The target is an SRPBCC family protein from the fungal order Chaetothyriales. Its binding site combines one face of a helix with neighbouring loops and strands.

Target sequence: MARTVIRIEEDILDHPVEQVWSLVSSFGAIQAWMRSIKWCTISGQGVGTVRTVMSMAGVQEEILEVLDNDAHCISYRIKDNPFLPMKGGFGNWKLESIGGGKTKVTWIADAEEINTDGVAAIAPIYEGFMKESIAGLKKALS

The starting design is a helical minibinder of 63 residues: MEYETFKIFIAGWLFVAEKSPRSPAELRELFESMLADQDSLTEEQRADFRAKFNAMLERKAAR

Modelled complex:
Amino acid sequence: MARTVIRIEEDILDHPVEQVWSLVSSFGAIQAWMRSIKWCTISGQGVGTVRTVMSMAGVQEEILEVLDNDAHCISYRIKDNPFLPMKGGFGNWKLESIGGGKTKVTWIADAEEINTDGVAAIAPIYEGFMKESIAGLKKALS
Amino acid sequence: MEYETFKIFIAGWLFVAEKSPRSPAELRELFESMLADQDSLTEEQRADFRAKFNAMLERKAAR
Repeated sequence: MARTVIRIEEDILDHPVEQVWSLVSSFGAIQAWMRSIKWCTISGQGVGTVRTVMSMAGVQEEILEVLDNDAHCISYRIKDNPFLPMKGGFGNWKLESIGGGKTKVTWIADAEEINTDGVAAIAPIYEGFMKESIAGLKKALS
Repeated sequence: MEYETFKIFIAGWLFVAEKSPRSPAELRELFESMLADQDSLTEEQRADFRAKFNAMLERKAAR
């Protein structure tokens, strides 16, 4: 079954992958650098940890699904949020060292179930949110 | 947020919010929080976005 991509955001950060990963991999600490997150709490440890976040979409629960420190990959499922016109939302971060003390960030948001009107509506929301979050990451690393 | 990105962001947000089961009070709280985060907006720009938000609430109530 094909998932529908909502937004892919990529950027290159002038920091070694280990430094970037130290922030990105901290599932419950996103409020420290994602300015759009008003608060975040967690329950659990490791894969299966639930974070509860307050953002522009209201309160949302997200479940840690992959945390791979060797591959620098973290992914999470988004528990259904009636504000959003989607089911089975998912987020994935991948970091790649590209030499010269630099890191390529790739952040993908997709969903199991969302129609064309839904994608058109929320893709701009994701663009703004993802760009602001990566800007916050850059600021925290500086 | 860059102003042009924020315009598109907020247009998408208003479209989604119109269809949301959240209360008008909750939607206003979220909206005002997003607007307050934008340091560089003029008072005229803020009034324009608020007018769009209020129009969305009126359409929502008419259903």

The target helix presents A121, P124, I125, E127, G128, K131 and E132. Target loops supply R35, M56 and F83, and a strand adds K38. All structures and binding changes here are computed from predicted interfaces rather than measured. Each trial mutates the template, meaning the best binder so far, and is compared with it.

## Trial 1: I8R

Problem: What happens when I8R puts a long, positive side chain in the binder's first helix?

Solution: It is predicted to stabilize the complex greatly and is carried forward. I8 rests against target P124, whereas R8 forms a salt bridge with target E127. That pairing probably outweighs any repulsion from nearby target K131. Binder T5 also gains contact with target E127, while binder V16 loses target A121.

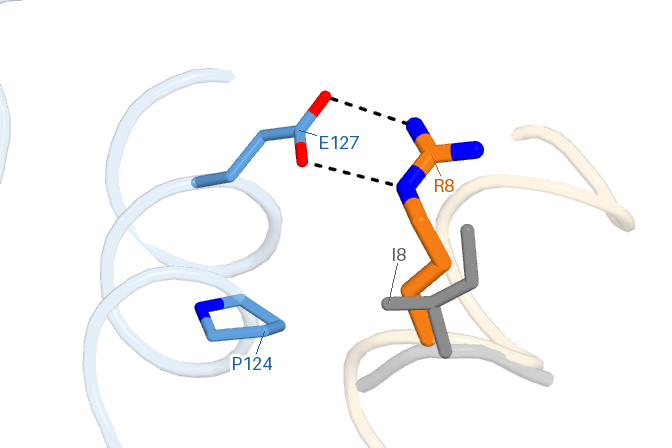
I8R beside target P124 and E127, with the old side chain gray, the new one orange and target residues blue. Here and below, any dashes link polar atoms that lie close in one sampled model; a bond that most other predictions lack is treated as absent in the text.

## Trial 2: F9M

Problem: How does F9M, exchanging a ring for a flexible chain in the first helix, affect binding?

Solution: It is expected to enhance affinity and joins the template. M9 keeps phenylalanine's contacts with target M56, I125 and G128, and adds target P124. Methionine is still hydrophobic but may follow this surface more closely than a rigid ring.

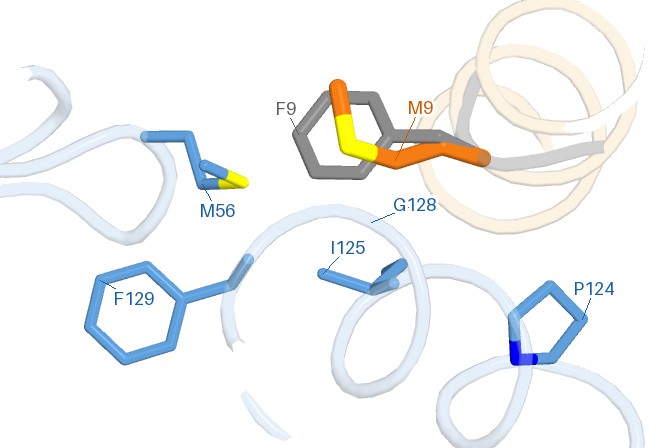
F9M with target M56, P124, I125, G128 and F129.

## Trial 3: F15K

Problem: What does F15K do by introducing a charge farther along the same helix?

Solution: It is predicted to be neutral, so the template stays. F15 lies against target A121, which K15 only grazes. The ring's contact apparently contributes little here.

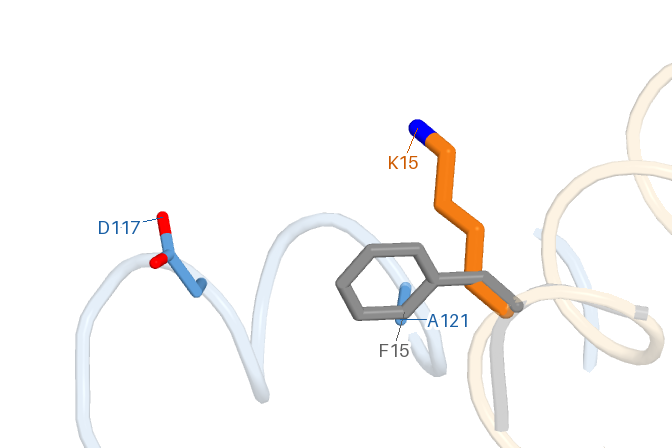
F15K with target D117 and A121.

## Trial 4: D39E

Problem: Does lengthening an acidic loop residue through D39E matter?

Solution: Predicted affinity is about the same, and D39 stays. Its salt bridge to target R35 disappears, as does binder D37's backbone hydrogen bond to that arginine. A new backbone hydrogen bond from binder M1 to target E132 may compensate.

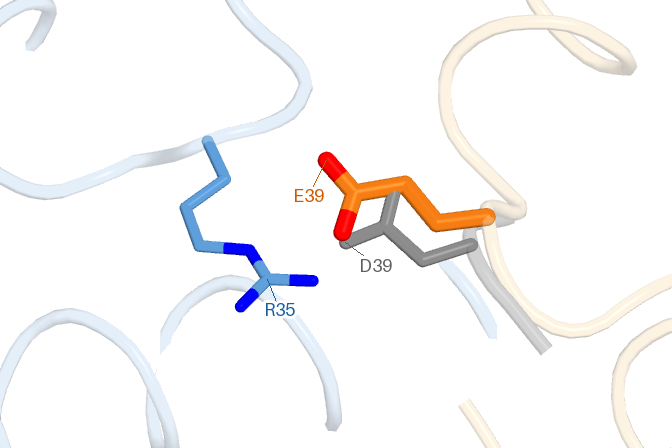
D39E with target R35.

## Trial 5: T5H

Problem: How does the first helix respond to T5H?

Solution: The mutation is predicted to destabilize the complex severely and is dropped. Like threonine, H5 touches target E127, and it adds hydrogen bonds to the backbone of target P124 and G128. Binder R8 gains contact with target P124, but binder M9 loses target G128, and binder D39 loses its bridge to target R35. The larger ring may displace its neighbours, costing more than the new bonds return.

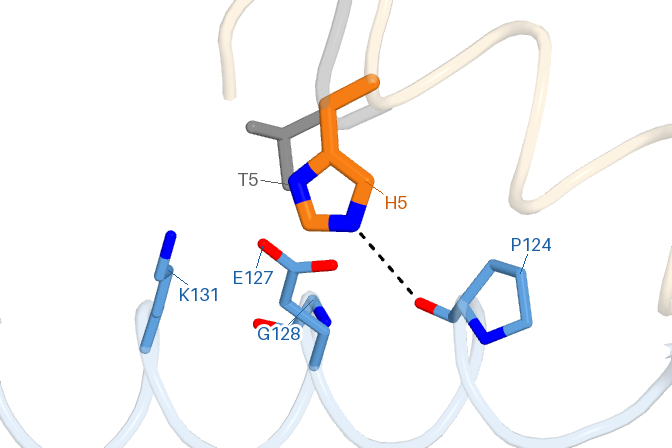
T5H with target P124, E127, G128 and K131.

## Trial 6: R8W

Problem: What follows when R8W places a large aromatic residue in the first helix?

Solution: The variant is expected to be a much weaker binder, so R8 remains. Tryptophan cannot form the salt bridge to target E127, a plausible cause. Its own contacts are unknown because the complex cannot be modelled reliably.

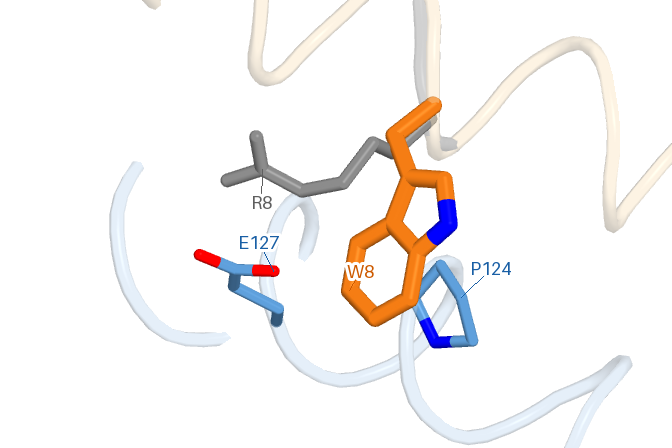
R8W laid onto the template's pose, with target P124 and E127.

## Trial 7: R8I/P21I

Problem: R8I/P21I restores the original isoleucine and replaces a loop proline. What is the result?

Solution: The pair is predicted to be strongly deleterious and is set aside. I8 returns to target P124, and both the salt bridge and binder T5's contact with target E127 vanish. I21, like proline, only brushes target P82. Trial 1 points to position 8 as the likely cause, though P21I is not tested alone.

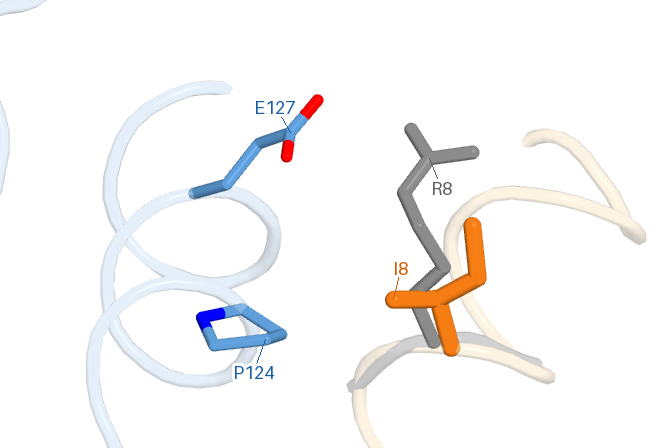
R8I with target P124 and E127.

## Trial 8: M9W

Problem: What does M9W achieve by enlarging a hydrophobic side chain in the first helix?

Solution: It is expected to reduce affinity sharply, and M9 is kept. Methionine fits between target M56 and the target helix, where tryptophan may be too bulky. The variant has no dependable predicted arrangement to confirm this.

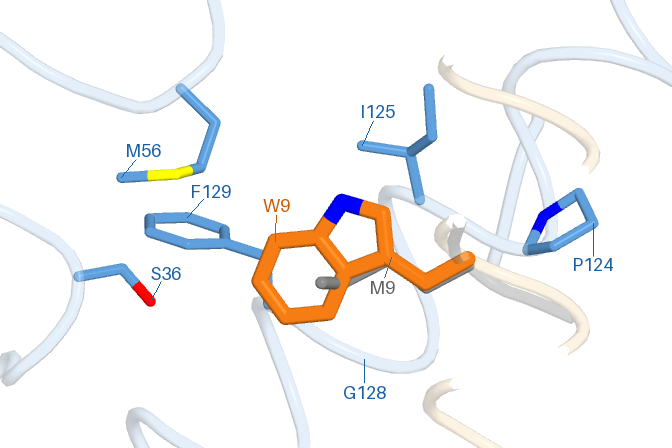
M9W with target S36, M56, P124, I125, G128 and F129.

## Trial 9: R8K

Problem: Does swapping one positive residue for another through R8K change the picture?

Solution: Expected affinity hardly moves, and the template keeps arginine. K8 preserves the salt bridge to target E127, although binder T5 loses contact with that glutamate. Set beside isoleucine and tryptophan, lysine suggests that positive charge is what counts here.

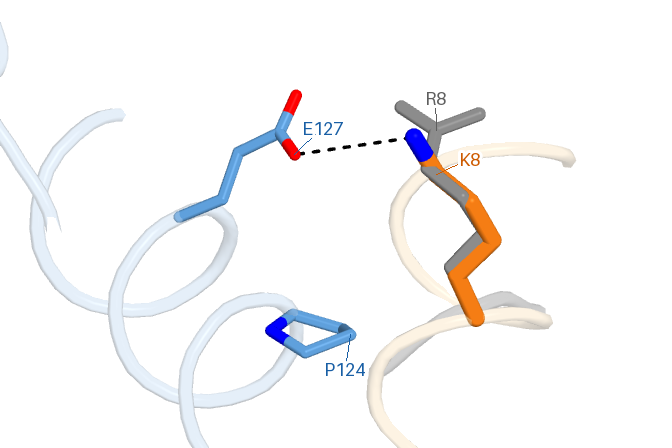
R8K with target P124 and E127.

## Trial 10: M1Y/D37E

Problem: How does M1Y/D37E, altering the amino terminus and second helix, fare?

Solution: It is predicted to destabilize the complex greatly and is discarded. Y1 retains contact with target G128 and E132 and adds a hydrogen bond to target S36. E37 keeps the salt bridge to target K38. However, binder T5, M9 and W13 lose contact with target E127, P124 and I125, respectively. A looser fit along the target helix may be responsible, but neither mutation can be singled out.

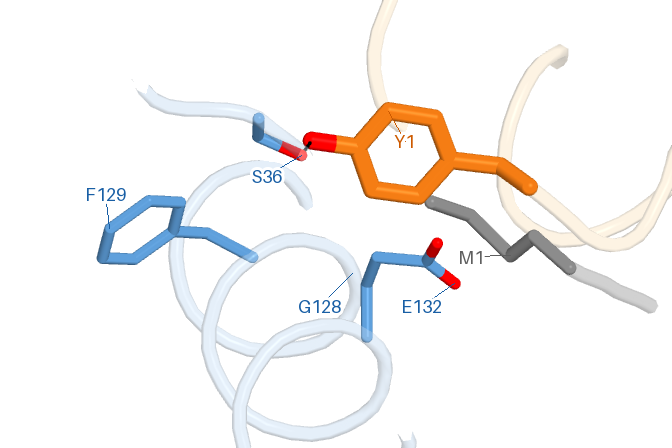
M1Y with target S36, G128, F129 and E132.

## Trial 11: L27P

Problem: What is the effect of L27P in the second helix?

Solution: The variant is expected to be a weaker binder and is not kept. Leucine's light touch on target F83 disappears, and binder R22 loses target A57, N81 and F83. Proline lacks the backbone hydrogen that helices use for bonding, so it may distort this region. New hydrogen bonds from binder S20 to the backbone of target P82 and F83 apparently fail to compensate.

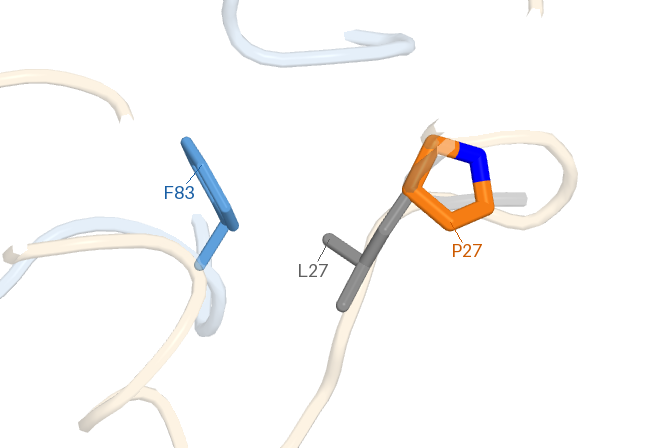
L27P with target F83.

## Trial 12: M1H/M9Y

Problem: What happens when M1H/M9Y puts rings at the amino terminus and in the first helix?

Solution: The pair is predicted to be highly deleterious, so both methionines stay. In the template they lie along the target helix, sharing target G128, but the variant's placement is uncertain. Crowding at position 9 would fit the phenylalanine and tryptophan results, though H1 may also contribute.

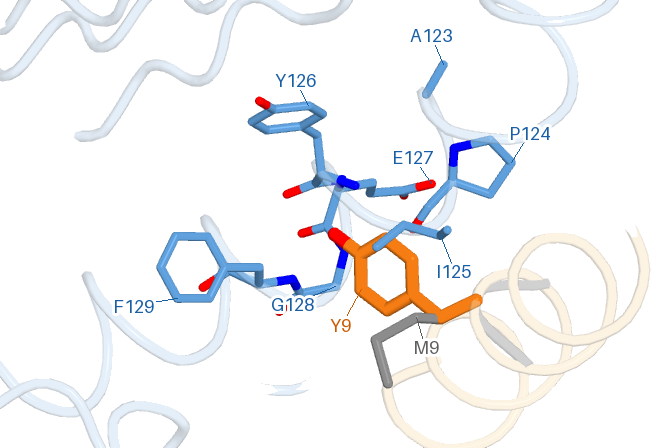
M9Y laid onto the template's pose, with target residues A123 through F129.

## Trial 13: A47K

Problem: Does adding a charge to the third helix with A47K influence binding?

Solution: The mutation is predicted to be neutral and is left out. Neither side chain makes lasting contact with the target. A hydrogen bond appears between binder Q38 and target E132, without evident benefit.

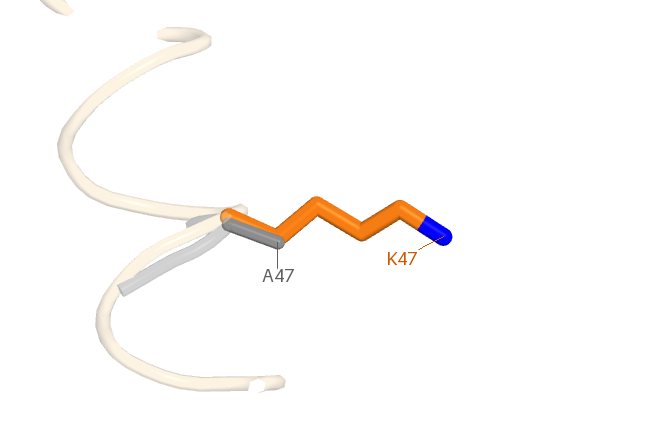
A47K, with no target residue close enough to be drawn.

## Trial 14: M34I

Problem: How does M34I, a switch to a branched side chain in the second helix, compare?

Solution: It is expected to leave affinity much the same, and M34 stays. Both residues sit against target M56, suggesting that either hydrophobic shape can cover this spot.

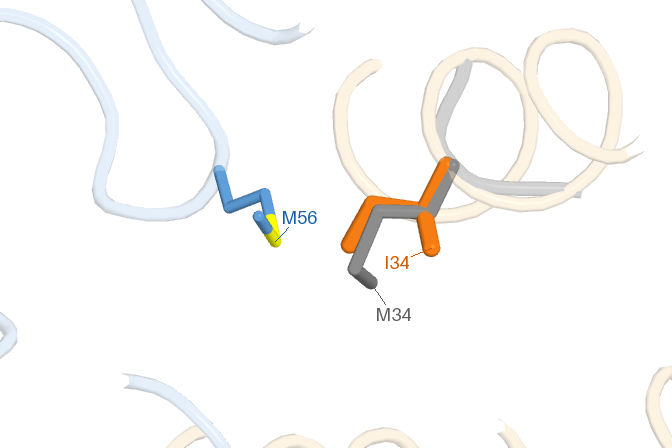
M34I with target M56.

## Trial 15: Q38R

Problem: What does Q38R do in the loop after the second helix?

Solution: It is expected to reduce affinity and is rejected. Q38 skims target E132, but R38 forms no persistent target contact despite its complementary charge. Binder M1 and S33 gain hydrogen bonds to target E132 and K38, respectively, so the contacts do not readily explain the decline.

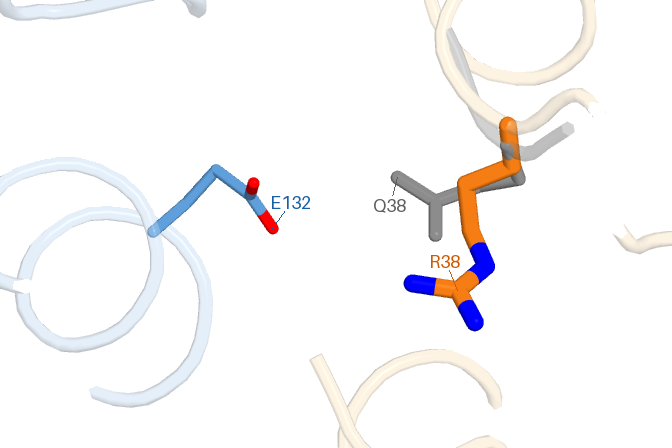
Q38R with target E132.

## Trial 16: P21M

Problem: What comes of P21M, which replaces a rigid residue in the loop after the first helix?

Solution: Predicted stability of the complex is essentially unchanged, and P21 remains. Methionine gives up proline's marginal contact with target P82, which seems to matter little.

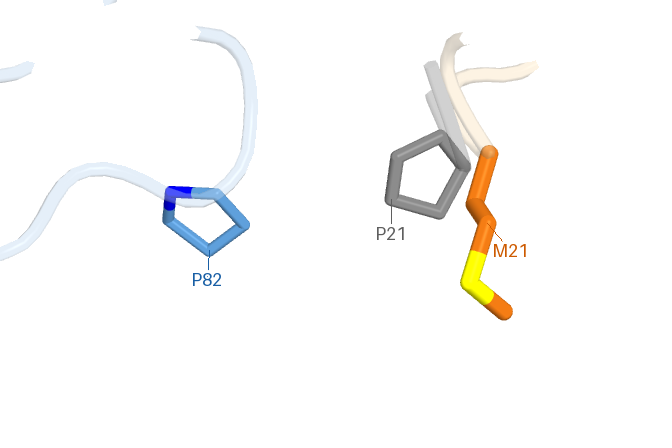
P21M with target P82.

## Trial 17: R22F/Q38K

Problem: How do the loop mutations R22F/Q38K behave together?

Solution: They are predicted to be neutral and are not adopted. F22 keeps arginine's contact with target F83 but loses its hydrogen bonds to target N81 and the backbone of target A57. The binder's new lysine loses glutamine's faint contact with target E132. Both effects could be small, or they could cancel.

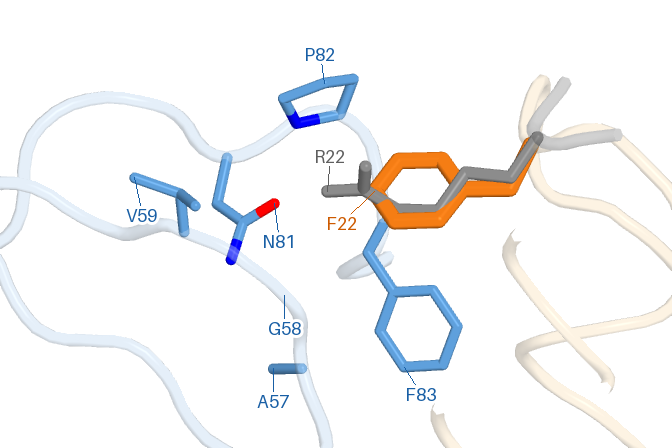
R22F with target A57, G58, V59, N81, P82 and F83.

## Trial 18: F15K/R22F

Problem: What results from F15K/R22F, in the first helix and the following loop?

Solution: This variant is expected to be a stronger binder and becomes the template. K15 has only a glancing contact with target A121, and F22 again gives up hydrogen bonds while staying against target F83. Binder V16 gains target A121 and I125, and binder L30 gains target M56, suggesting closer hydrophobic packing. Since F15K alone is predicted to be neutral, the gain may come from R22F or require both mutations.

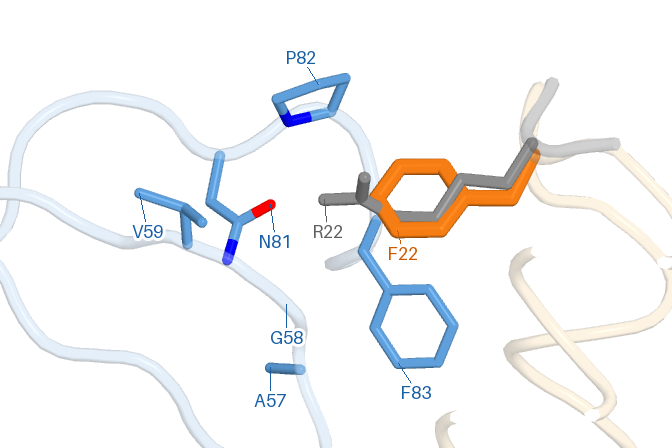
R22F with target A57, G58, V59, N81, P82 and F83.

## Trial 19: A51K

Problem: What difference does A51K make in the third helix?

Solution: It is expected to have little effect on affinity, and A51 is retained. Neither residue steadily engages the target, so the added charge probably has no partner there.

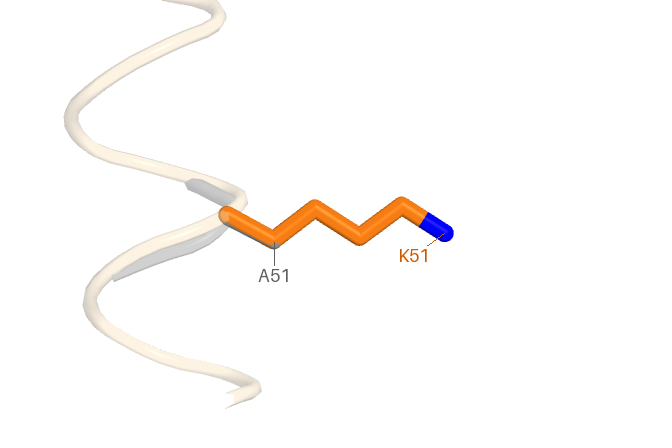
A51K, with no target residue near enough to be shown.

## What this target wants

The best design carries I8R/F9M/F15K/R22F and is predicted to be a much stronger binder than the start, with a confidently modelled interface.

Final sequence: MEYETFKRMIAGWLKVAEKSPFSPAELRELFESMLADQDSLTEEQRADFRAKFNAMLERKAAR

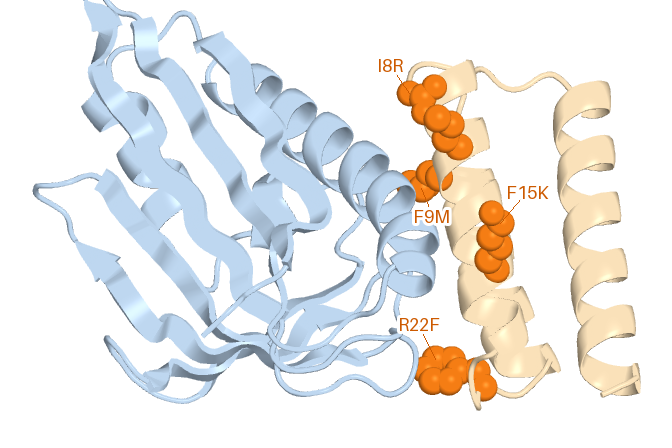
The final complex, with the target pale blue, the binder pale orange and side chains that differ from the start as orange spheres.

The predictions favor arginine or lysine at binder position 8, paired with target E127, and flexible methionine at position 9, between target M56 and the target helix. They prefer compact threonine to histidine at position 5, and favor K15 and F22 in combination.

Hydrophobic contacts fill out the modelled interface. Binder W13, L30 and M34 cover target M56, with isoleucine also acceptable at 34, while binder W13, V16, A17, F22 and L27 surround target F83. W13, V16, A17 and L30 are never varied, so their importance is inferred from contacts alone. Acidic binder residues D37 and D39 pair with target K38 and R35, although the latter bridge appears dispensable.

The predictions argue against losing the positive charge at binder position 8, aromatic rings at 9, proline at 27, arginine at 38 and the M1Y/D37E pair. Lysine at 47 or 51, away from the interface, offers no predicted gain.